Researcher: A phenylalanine sits on a strand of our target, the SsrA-binding protein of Mycobacterium tuberculosis, near a group of loops. The target sequence is MSKSSRGGRQIVASNRKARHNYSIIEVFEAGVALQGTEVKSLREGQASLADSFATIDDGEVWLRNAHIPEYRHGSWTNHEPRRNRKLLLHRRQIDTLVGKIREGNFALVPLSLYFAEGKVKVELALARGKQARDKRQDMARRDAQREVLRELGRRAKGMT

The starting design, an 83-residue minibinder, is DEDEDDEGLSEAERNARTYRRLTRLFLQLQALVREPEFDEDRAAELLTRLFTVADRAGDIAFFRLAFSLAREFLEMVERKRRQ

Backbone model:
């Protein structure tokens, strides 16, 4: 007998870094607009939420940088592994998120990607960073900024 | 670069404006990767603006968002380079 044939949740990926780096304020269950090859890859248990995040753009919520590998047996068309994906939330939920972001300094981070009732869902968190600002943090931010620009130069070398 | 100063705005309005500016900058960075010739100088300028907007907001959540956007952009550049 299955543990719960009606309510089983099969986790495909978890975002451990997000739970460590953020204080979770509120959690939402969102659908996600996927291509058929993406669903097939997820059924094989392949996905990563590392360094993923969500943004609001023109009233829609977008999942960025989540990785779903190409499906090995893809036919004519396969998906781009890190493409931007629209999250499916009730309009009321989106309005709530927009309002809360206006009222405070929040981030939207995915906590997990899972199957529920045969459908792919994202556990989306409204979250706040755990650390208050201080002088050490300002120095670390400036160092990180310099590293990003240096890395841009490395990765762009030879492209044109 | 078109934004006026934030004086007179409520905290909520400033936060929404900051969020919008960061996402708009990211979309411009994304568009650069799609161009046949990659404009590194423009990319560096946009990244610098991204961090400036986040730093001016003065909250670690915006810095973390900006850094995540920058890292995603760098991955896009790497994928293009390897093509």
């Amino acid at each position: 007998m299955s543990k719960s044939s009606r309510g089983g949740r099969q986790i495909v990926a978890s975002n451990r870094k997000a739970r460590h780096n953020y204080s979770i304020i509120e959690v939402f269950e969102a659908g996600v607009a996927l291509q058929g090859t993406e669903v097939k890859s997820l059924r094989e248990g392949q996905a990563s939420l590392a360094d993923s995040f969500a943004t609001i753009d023109d009233g829609e919520v977008w999942l960025r940088n989540a990785h779903i590998p190409e499906y090995r047996h893809g036919s004519w068309t396969n998906h781009e592994p890190r493409r931007n994906r629209k999250l499916l939330l009730h309009r009321r939920q989106i309005d709530t998120l927009v309002g809360k972001i206006r009222e405070g300094n929040f981030a939207l981070v995915p906590l997990s990607l899972y199957f529920a009732e045969g459908k792919v869902k994202v556990e989306l968190a409204l979250a706040r960073g755990k650390q208050a600002r201080d002088k050490r943090q300002d120095m670390a931010r400036r160092d990180a900024q310099r590293e990003v620009l240096r890395e841009l130069g490395r990765r762009a070398k030879g492209m044109t | 670069d078109e934004d006026e100063d934030d004086e007179g705005l409520s905290e909520a309005e400033r936060n929404a404006r900051t969020y919008r500016r960061l996402t708009r900058l990211f979309l411009q960075l994304q568009a650069l990767v799609r161009e046949p010739e990659f404009d590194e100088d423009r990319a560096a300028e946009l990244l610098t603006r991204l961090f400036t907007v986040a730093d001016r907001a003065g909250d670690i959540a915006f810095f973390r968002l900006a850094f995540s956007l920058a890292r995603e952009f760098l991955e896009m550049v790497e994928r293009k380079r390897r093509q």

Modeller: Every structure and binding effect here is a prediction, not a measurement. Each step mutates the parent sequence, the best binder so far.

Researcher: Do Asn15Leu and Glu72Asn improve affinity?

Modeller: No, predicted affinity is steady. The mutations lie in binder helices 2 and 4, but neither version settles into a reliable pose, so there are no contacts to compare. The parent stays.

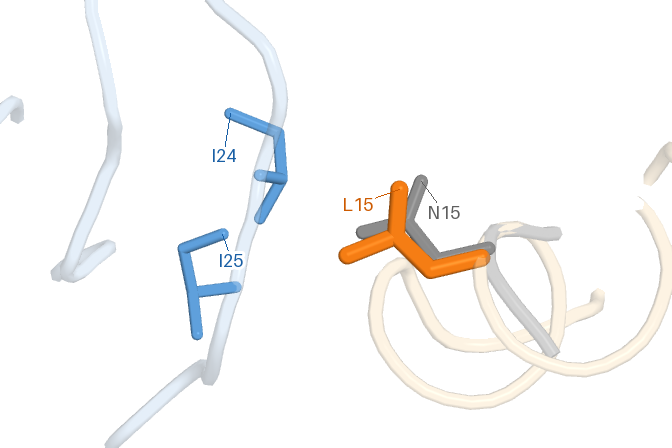
Asn15Leu near target Ile24 and Ile25, with the old side chain gray, the new one orange and target residues blue. These views use one predicted model apiece and draw its polar contacts as dashes; the description keeps to bonds found in a majority of the models.

Researcher: Is binding preserved with Asn15Ser alone?

Modeller: Yes, the prediction is essentially unchanged. A small polar side chain leaves the placement as uncertain as leucine does, and the parent stays.

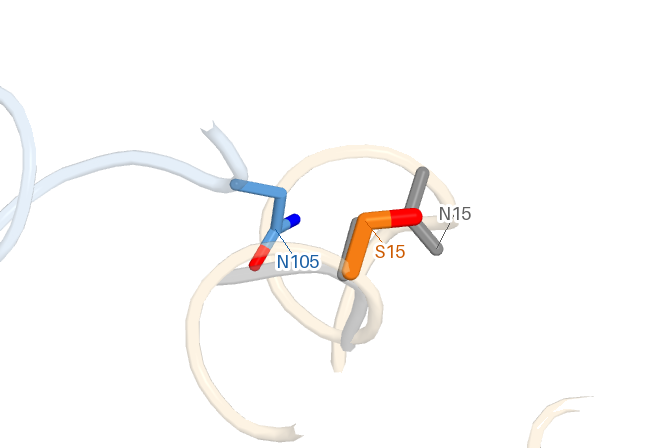
Asn15Ser near target Asn105.

Researcher: Rate Glu40Gln, Ala44His, Leu47Phe and Leu74Lys: helpful, harmful or neutral?

Modeller: Harmful to predicted binding, so they are dropped. Three sit in helix 3 and one in helix 4. With the pose still unresolved, contacts cannot explain the decline.

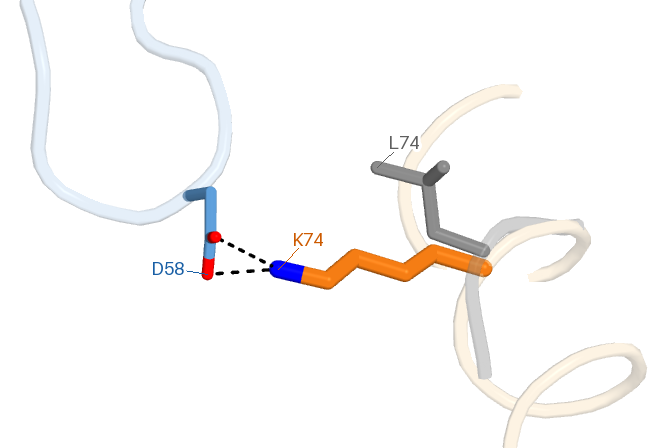
Leu74Lys near target Asp58.

Researcher: Evaluate Ala12Glu, Leu65Val and Phe67Leu: better binder, worse or equivalent?

Modeller: A better binder, as modelled, and the new parent. A pose emerges in which Leu67, on helix 4, rests against Ala144 of a target helix, while Glu12 and Val65 make no consistent contact. Leucine may fit there more easily than a rigid ring, but the three mutations share the credit.

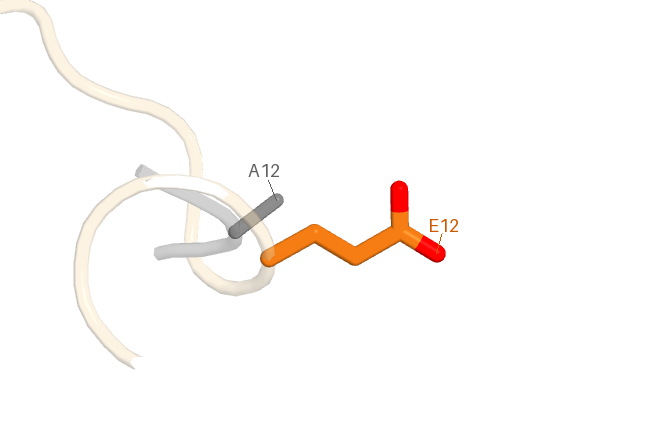
Ala12Glu, with no target residue close enough to draw.

Researcher: Could Phe51Asn and Gly58Trp give a tighter hold?

Modeller: No, the predicted hold is far looser, and we keep the parent. Phe51, on helix 3, lies against target Gln145 and Val148, and the loop residue Gly58 grazes target Arg133. After mutation the pose becomes unreliable. Losing a hydrophobic ring or crowding a flexible loop could each be responsible.

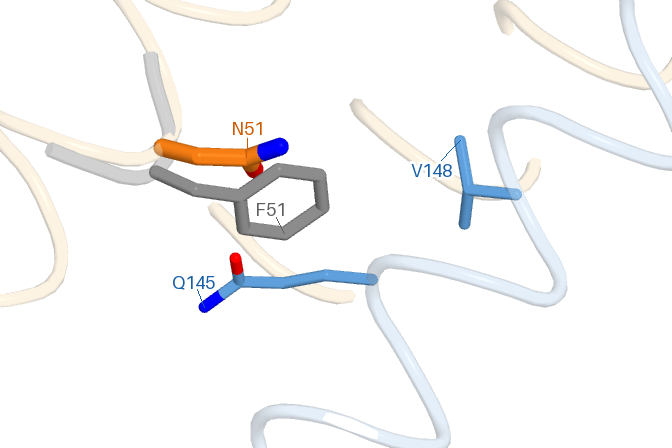
Phe51Asn beside target Gln145 and Val148.

Researcher: Before I order Glu11Gln, Asn15Arg, Thr23Asp and Leu69Arg, do they hurt binding?

Modeller: No, they are predicted to help, and all four carry forward. None of the old residues has a stable contact. In a shifted pose, Gln11 on helix 2 hydrogen-bonds to target Asn105, Arg15 brushes target Phe53, Thr55 and Ala107, and Asp23 skims target Asn84. On helix 4, Arg69 hydrogen-bonds to target Asn65 and leans on target Arg82. Polar side chains seem to suit these loops.

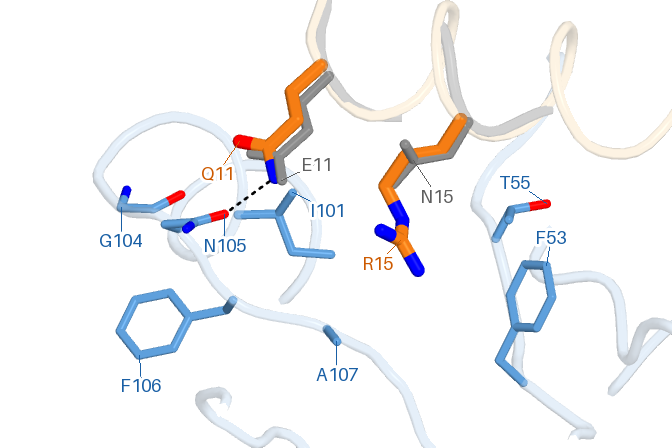
Glu11Gln and Asn15Arg near target Phe53, Thr55, Asn105 and Ala107.

Researcher: Does affinity rise with Tyr19Met and Glu40Val?

Modeller: Yes, predicted affinity improves, giving a new parent. Both positions keep their target partners: Phe53 and Arg64 for Met19, Leu152 and Ala156 for Val40. Valine plausibly suits that nonpolar patch better than a charge does. Elsewhere, binder Glu12 reaches target Arg102, Asp23 hydrogen-bonds to target Asn84 and Ala61 meets target Phe53, although Leu74 loses target Arg155.

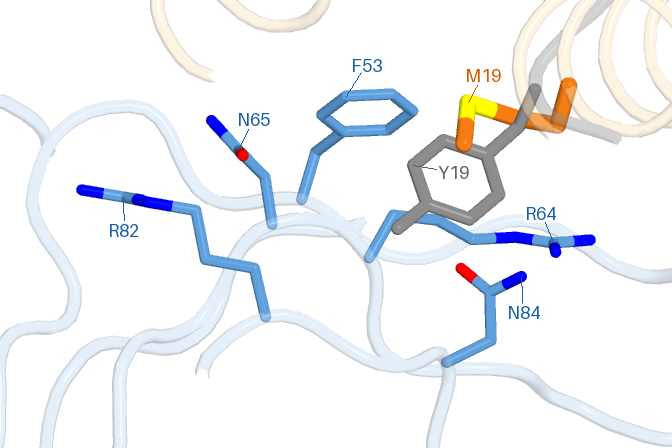
Tyr19Met beside target Phe53 and Arg64.

Researcher: Is binding preserved with Glu12Ala, Met19Phe, Phe63Tyr and Leu67Met?

Modeller: No, computed binding is reduced, and the parent stands. Ala12 gives up the salt bridge to target Arg102 and only grazes target Ile56 and Ile101. The others gain target neighbours: Asn84 for Phe19, Gln145 for Tyr63, and Gln145 and Val148 for Met67. New hydrogen bonds form elsewhere, but binder Ala61 and Ala70 lose target Phe53 and Val148. Added contacts need not mean a better fit.

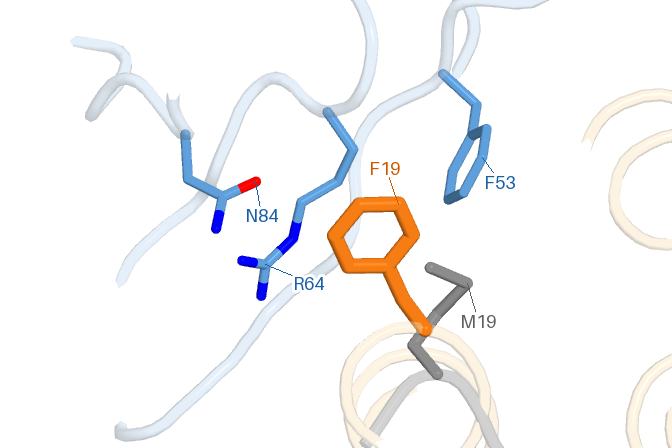
Met19Phe beside target Phe53, Arg64 and Asn84.

Researcher: How do you rate Glu12Leu with Phe63Tyr?

Modeller: The pair helps in the prediction and joins the parent. Leu12 trades the salt bridge to target Arg102 for a hydrophobic seat among target Ile56, Val98 and Ile101, which alanine is probably too short to fill. Tyr63 stays against target Arg141 and adds a hydrogen bond to its backbone. Tyrosine also appears in the previous, weaker variant, so it guarantees nothing alone.

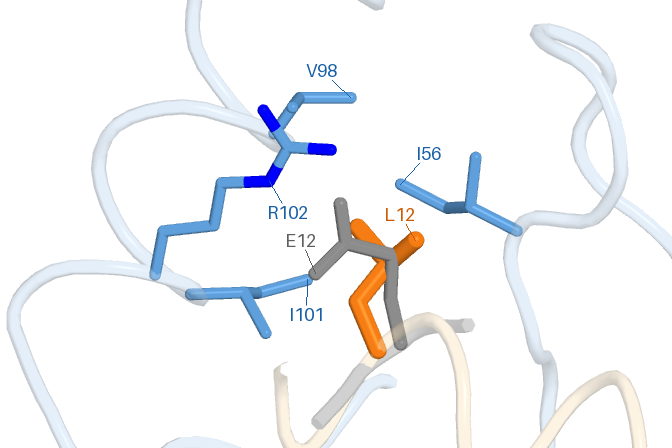
Glu12Leu among target Ile56, Val98, Ile101 and Arg102.

Researcher: Is the Arg64Phe and Ser68Thr variant better, worse or equivalent?

Modeller: A far worse binder by prediction, so it is set aside. On helix 4, Phe64 still touches target Asp51 but cannot form arginine's salt bridge. Thr68 rests on target Arg82 as serine does. Binder Asp55 also loses its salt bridge to target Arg141, so lost charge pairing is a likely cause.

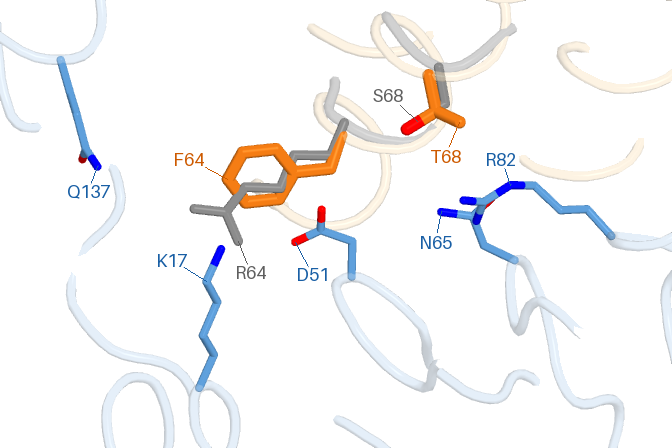
Arg64Phe and Ser68Thr near target Asp51 and Arg82.

Researcher: Could Asp23Glu and Glu75Gln tighten the hold?

Modeller: No, the modelled hold is much looser, and the parent stays. Glu23 keeps the hydrogen bond to target Asn84, but neutral Gln75, on helix 4, loses the salt bridge to target Arg155 and hardly reaches it. That is the visible loss, though the longer side chain at 23 may cost something too.

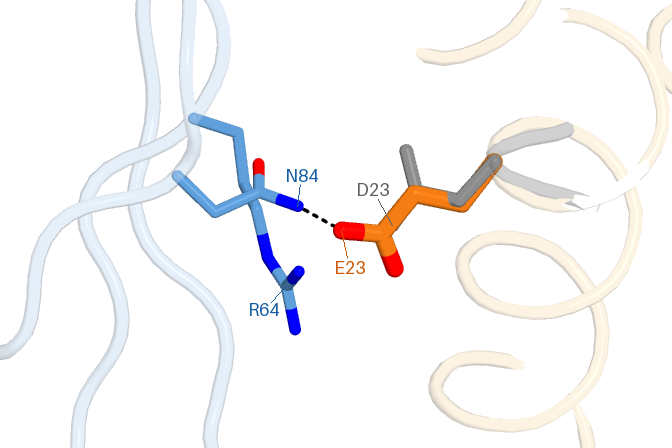
Asp23Glu beside target Arg64 and Asn84.

Researcher: Would Phe51Ala, Asp55Phe and Tyr63Met hurt binding?

Modeller: Yes, predicted binding suffers badly, so none is kept. Ala51 lets go of target Gln145 and Val148. Phe55 and Met63 move onto that patch, abandoning the salt bridge and backbone hydrogen bond to target Arg141. The pose shifts, with binder Leu12 leaving target Val98 and binder Phe38 leaving target Leu152 and Ala156. Extra hydrophobic surface apparently cannot replace those anchors.

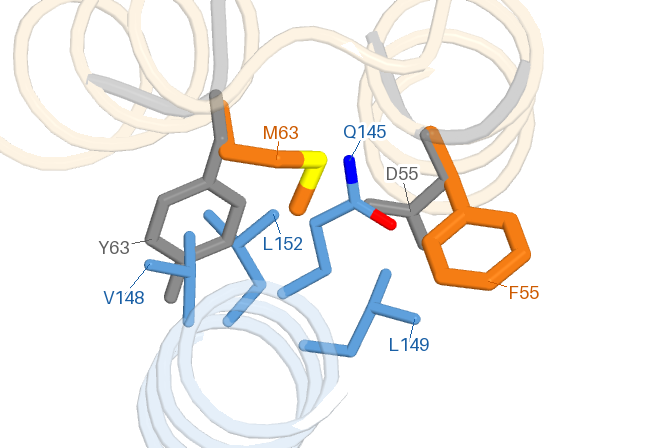
Tyr63Met and Asp55Phe near target Gln145, Val148, Leu149 and Leu152.

Researcher: Do Val40Ala and Glu78Lys improve affinity?

Modeller: No, predicted affinity drops, and the parent is unchanged. Ala40 scarcely reaches target Leu152 and Ala156, which valine covers. Lys78, on helix 4, still lies against target Arg155 but puts like charges together, and binder Arg81 loses contact with that arginine. Either mutation could contribute.

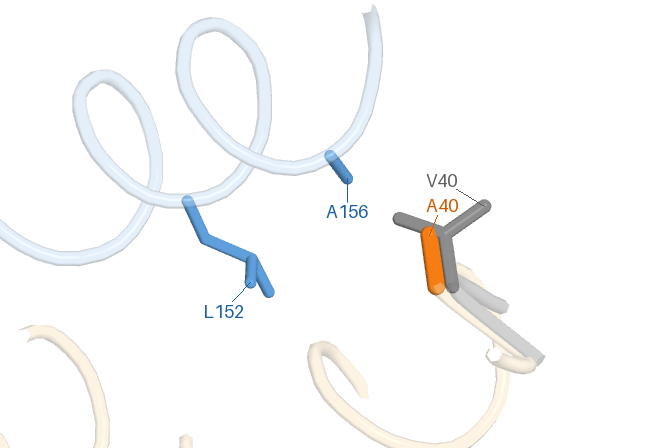
Val40Ala beside target Leu152 and Ala156.

Researcher: Is binding preserved with Arg15Asn, Tyr63Phe and Arg69Leu?

Modeller: No, it is sharply reduced in the model, so we keep the parent. Asn15 skims target Thr55 but no longer Phe53. Phe63 lacks the hydroxyl for bonding to the target Arg141 backbone, and Leu69 loses arginine's hydrogen bond to the target Arg82 backbone. Binder Leu47 gains target Leu152, seemingly too little to compensate.

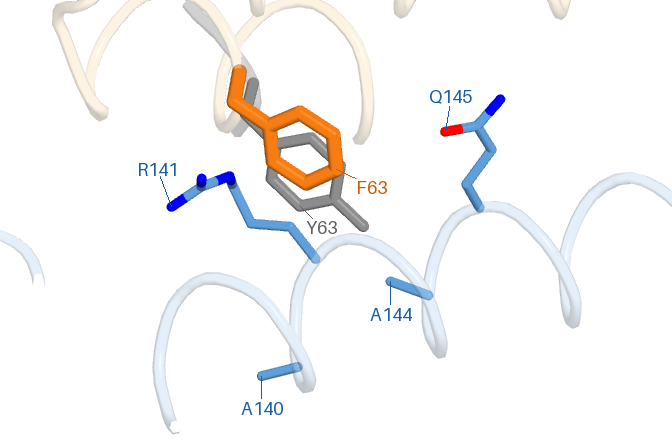
Tyr63Phe near target Ala140, Arg141, Ala144 and Gln145.

Researcher: Rate Ala61Met: helpful, harmful or neutral?

Modeller: Helpful to predicted binding, and it enters the parent. This lone mutation on helix 4 keeps the contact with target Phe53, and the longer, flexible side chain probably covers the ring more fully. Binder Arg15 also gains a hydrogen bond to the backbone of target Phe106.

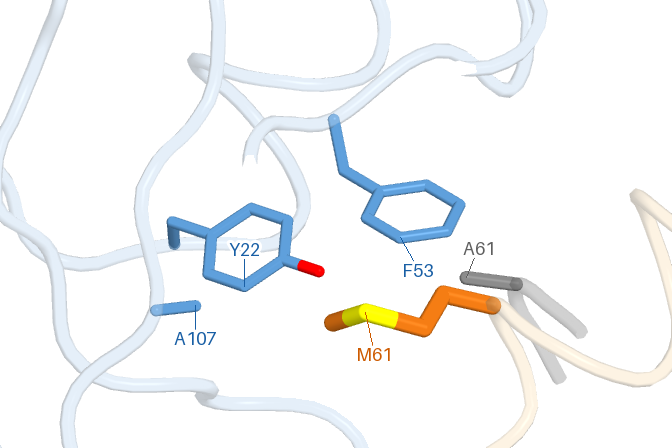
Ala61Met near target Tyr22, Phe53 and Ala107.

Researcher: Evaluate Arg20Lys, Val40Ala, Tyr63Asn and Leu74Glu: better, worse or equivalent?

Modeller: Far worse, as computed, and the parent stands. Lys20, on helix 2, keeps the salt bridge to target Asp57 and adds target Asp58. However, Ala40 again falls short of target Leu152 and Ala156, and Asn63 loses target Gln145 and the hydrogen bond to target Arg141. Glu74 retains target Val148 but loses Glu151, Leu152 and Arg155, and binder Glu78 also leaves that arginine. A charge probably sits poorly in leucine's largely nonpolar place.

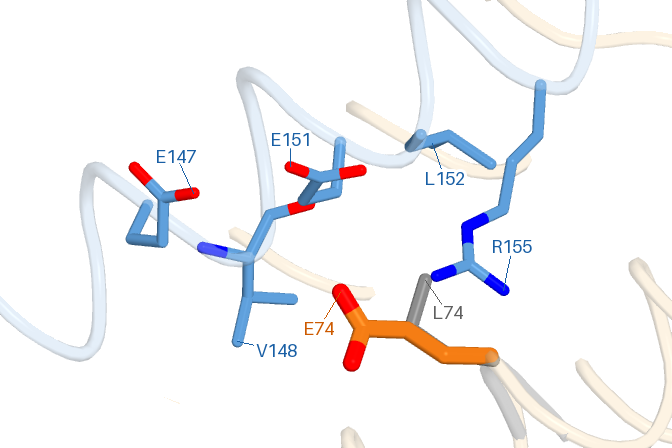
Leu74Glu near target Val148, Glu151, Leu152 and Arg155.

Researcher: Which design is best overall?

Modeller: The parent sequence that gains Ala61Met. It has a confidently modelled interface and far better predicted binding than the start. Its sequence is DEDEDDEGLSQLERRARTMRRLDRLFLQLQALVREPEFDVDRAAELLTRLFTVADRAGDIMFYRVALSRAREFLEMVERKRRQ

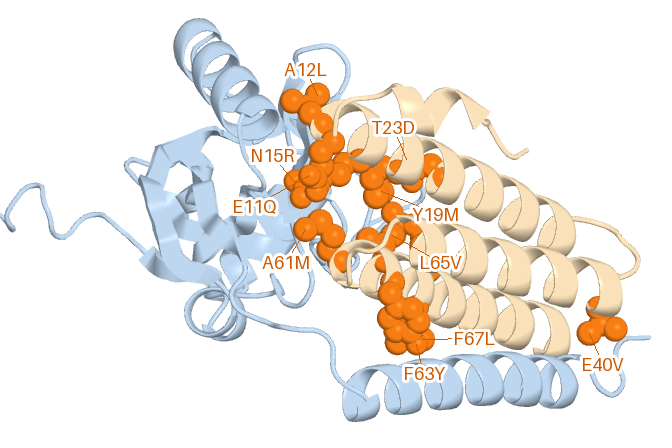
The final complex, with the target pale blue, the binder pale orange and side chains that differ from the start as orange spheres.

Researcher: What does this target want from a binder?

Modeller: The predictions favor hydrophobic side chains in three regions. Binder Leu12 sits among target Ile56, Val98 and Ile101. Binder Met19, Met61, Phe62 and Val65 gather around target Phe53. Binder Phe38, Val40, Leu47, Phe51, Leu67 and Leu74 line the target helix from Ala144 to Ala156.

Around these they favor complementary charges: binder Arg20 and Arg64 for target Asp57 and Asp51, and binder Glu13, Asp55 and Glu75 for target Arg102, Arg141 and Arg155. Binder Arg15, Tyr63 and Arg69 hydrogen-bond to the target backbone, while Gln11 and Asp23 bond to target Asn105 and Asn84.

They disfavor shrinking binder positions 12, 40 or 51, placing a charge at 74, removing the charge at 55, 64 or 75, and giving up the hydrogen bonds at 63 and 69. Most of that evidence comes from combined mutations, and only Ala61Met shows a predicted gain on its own.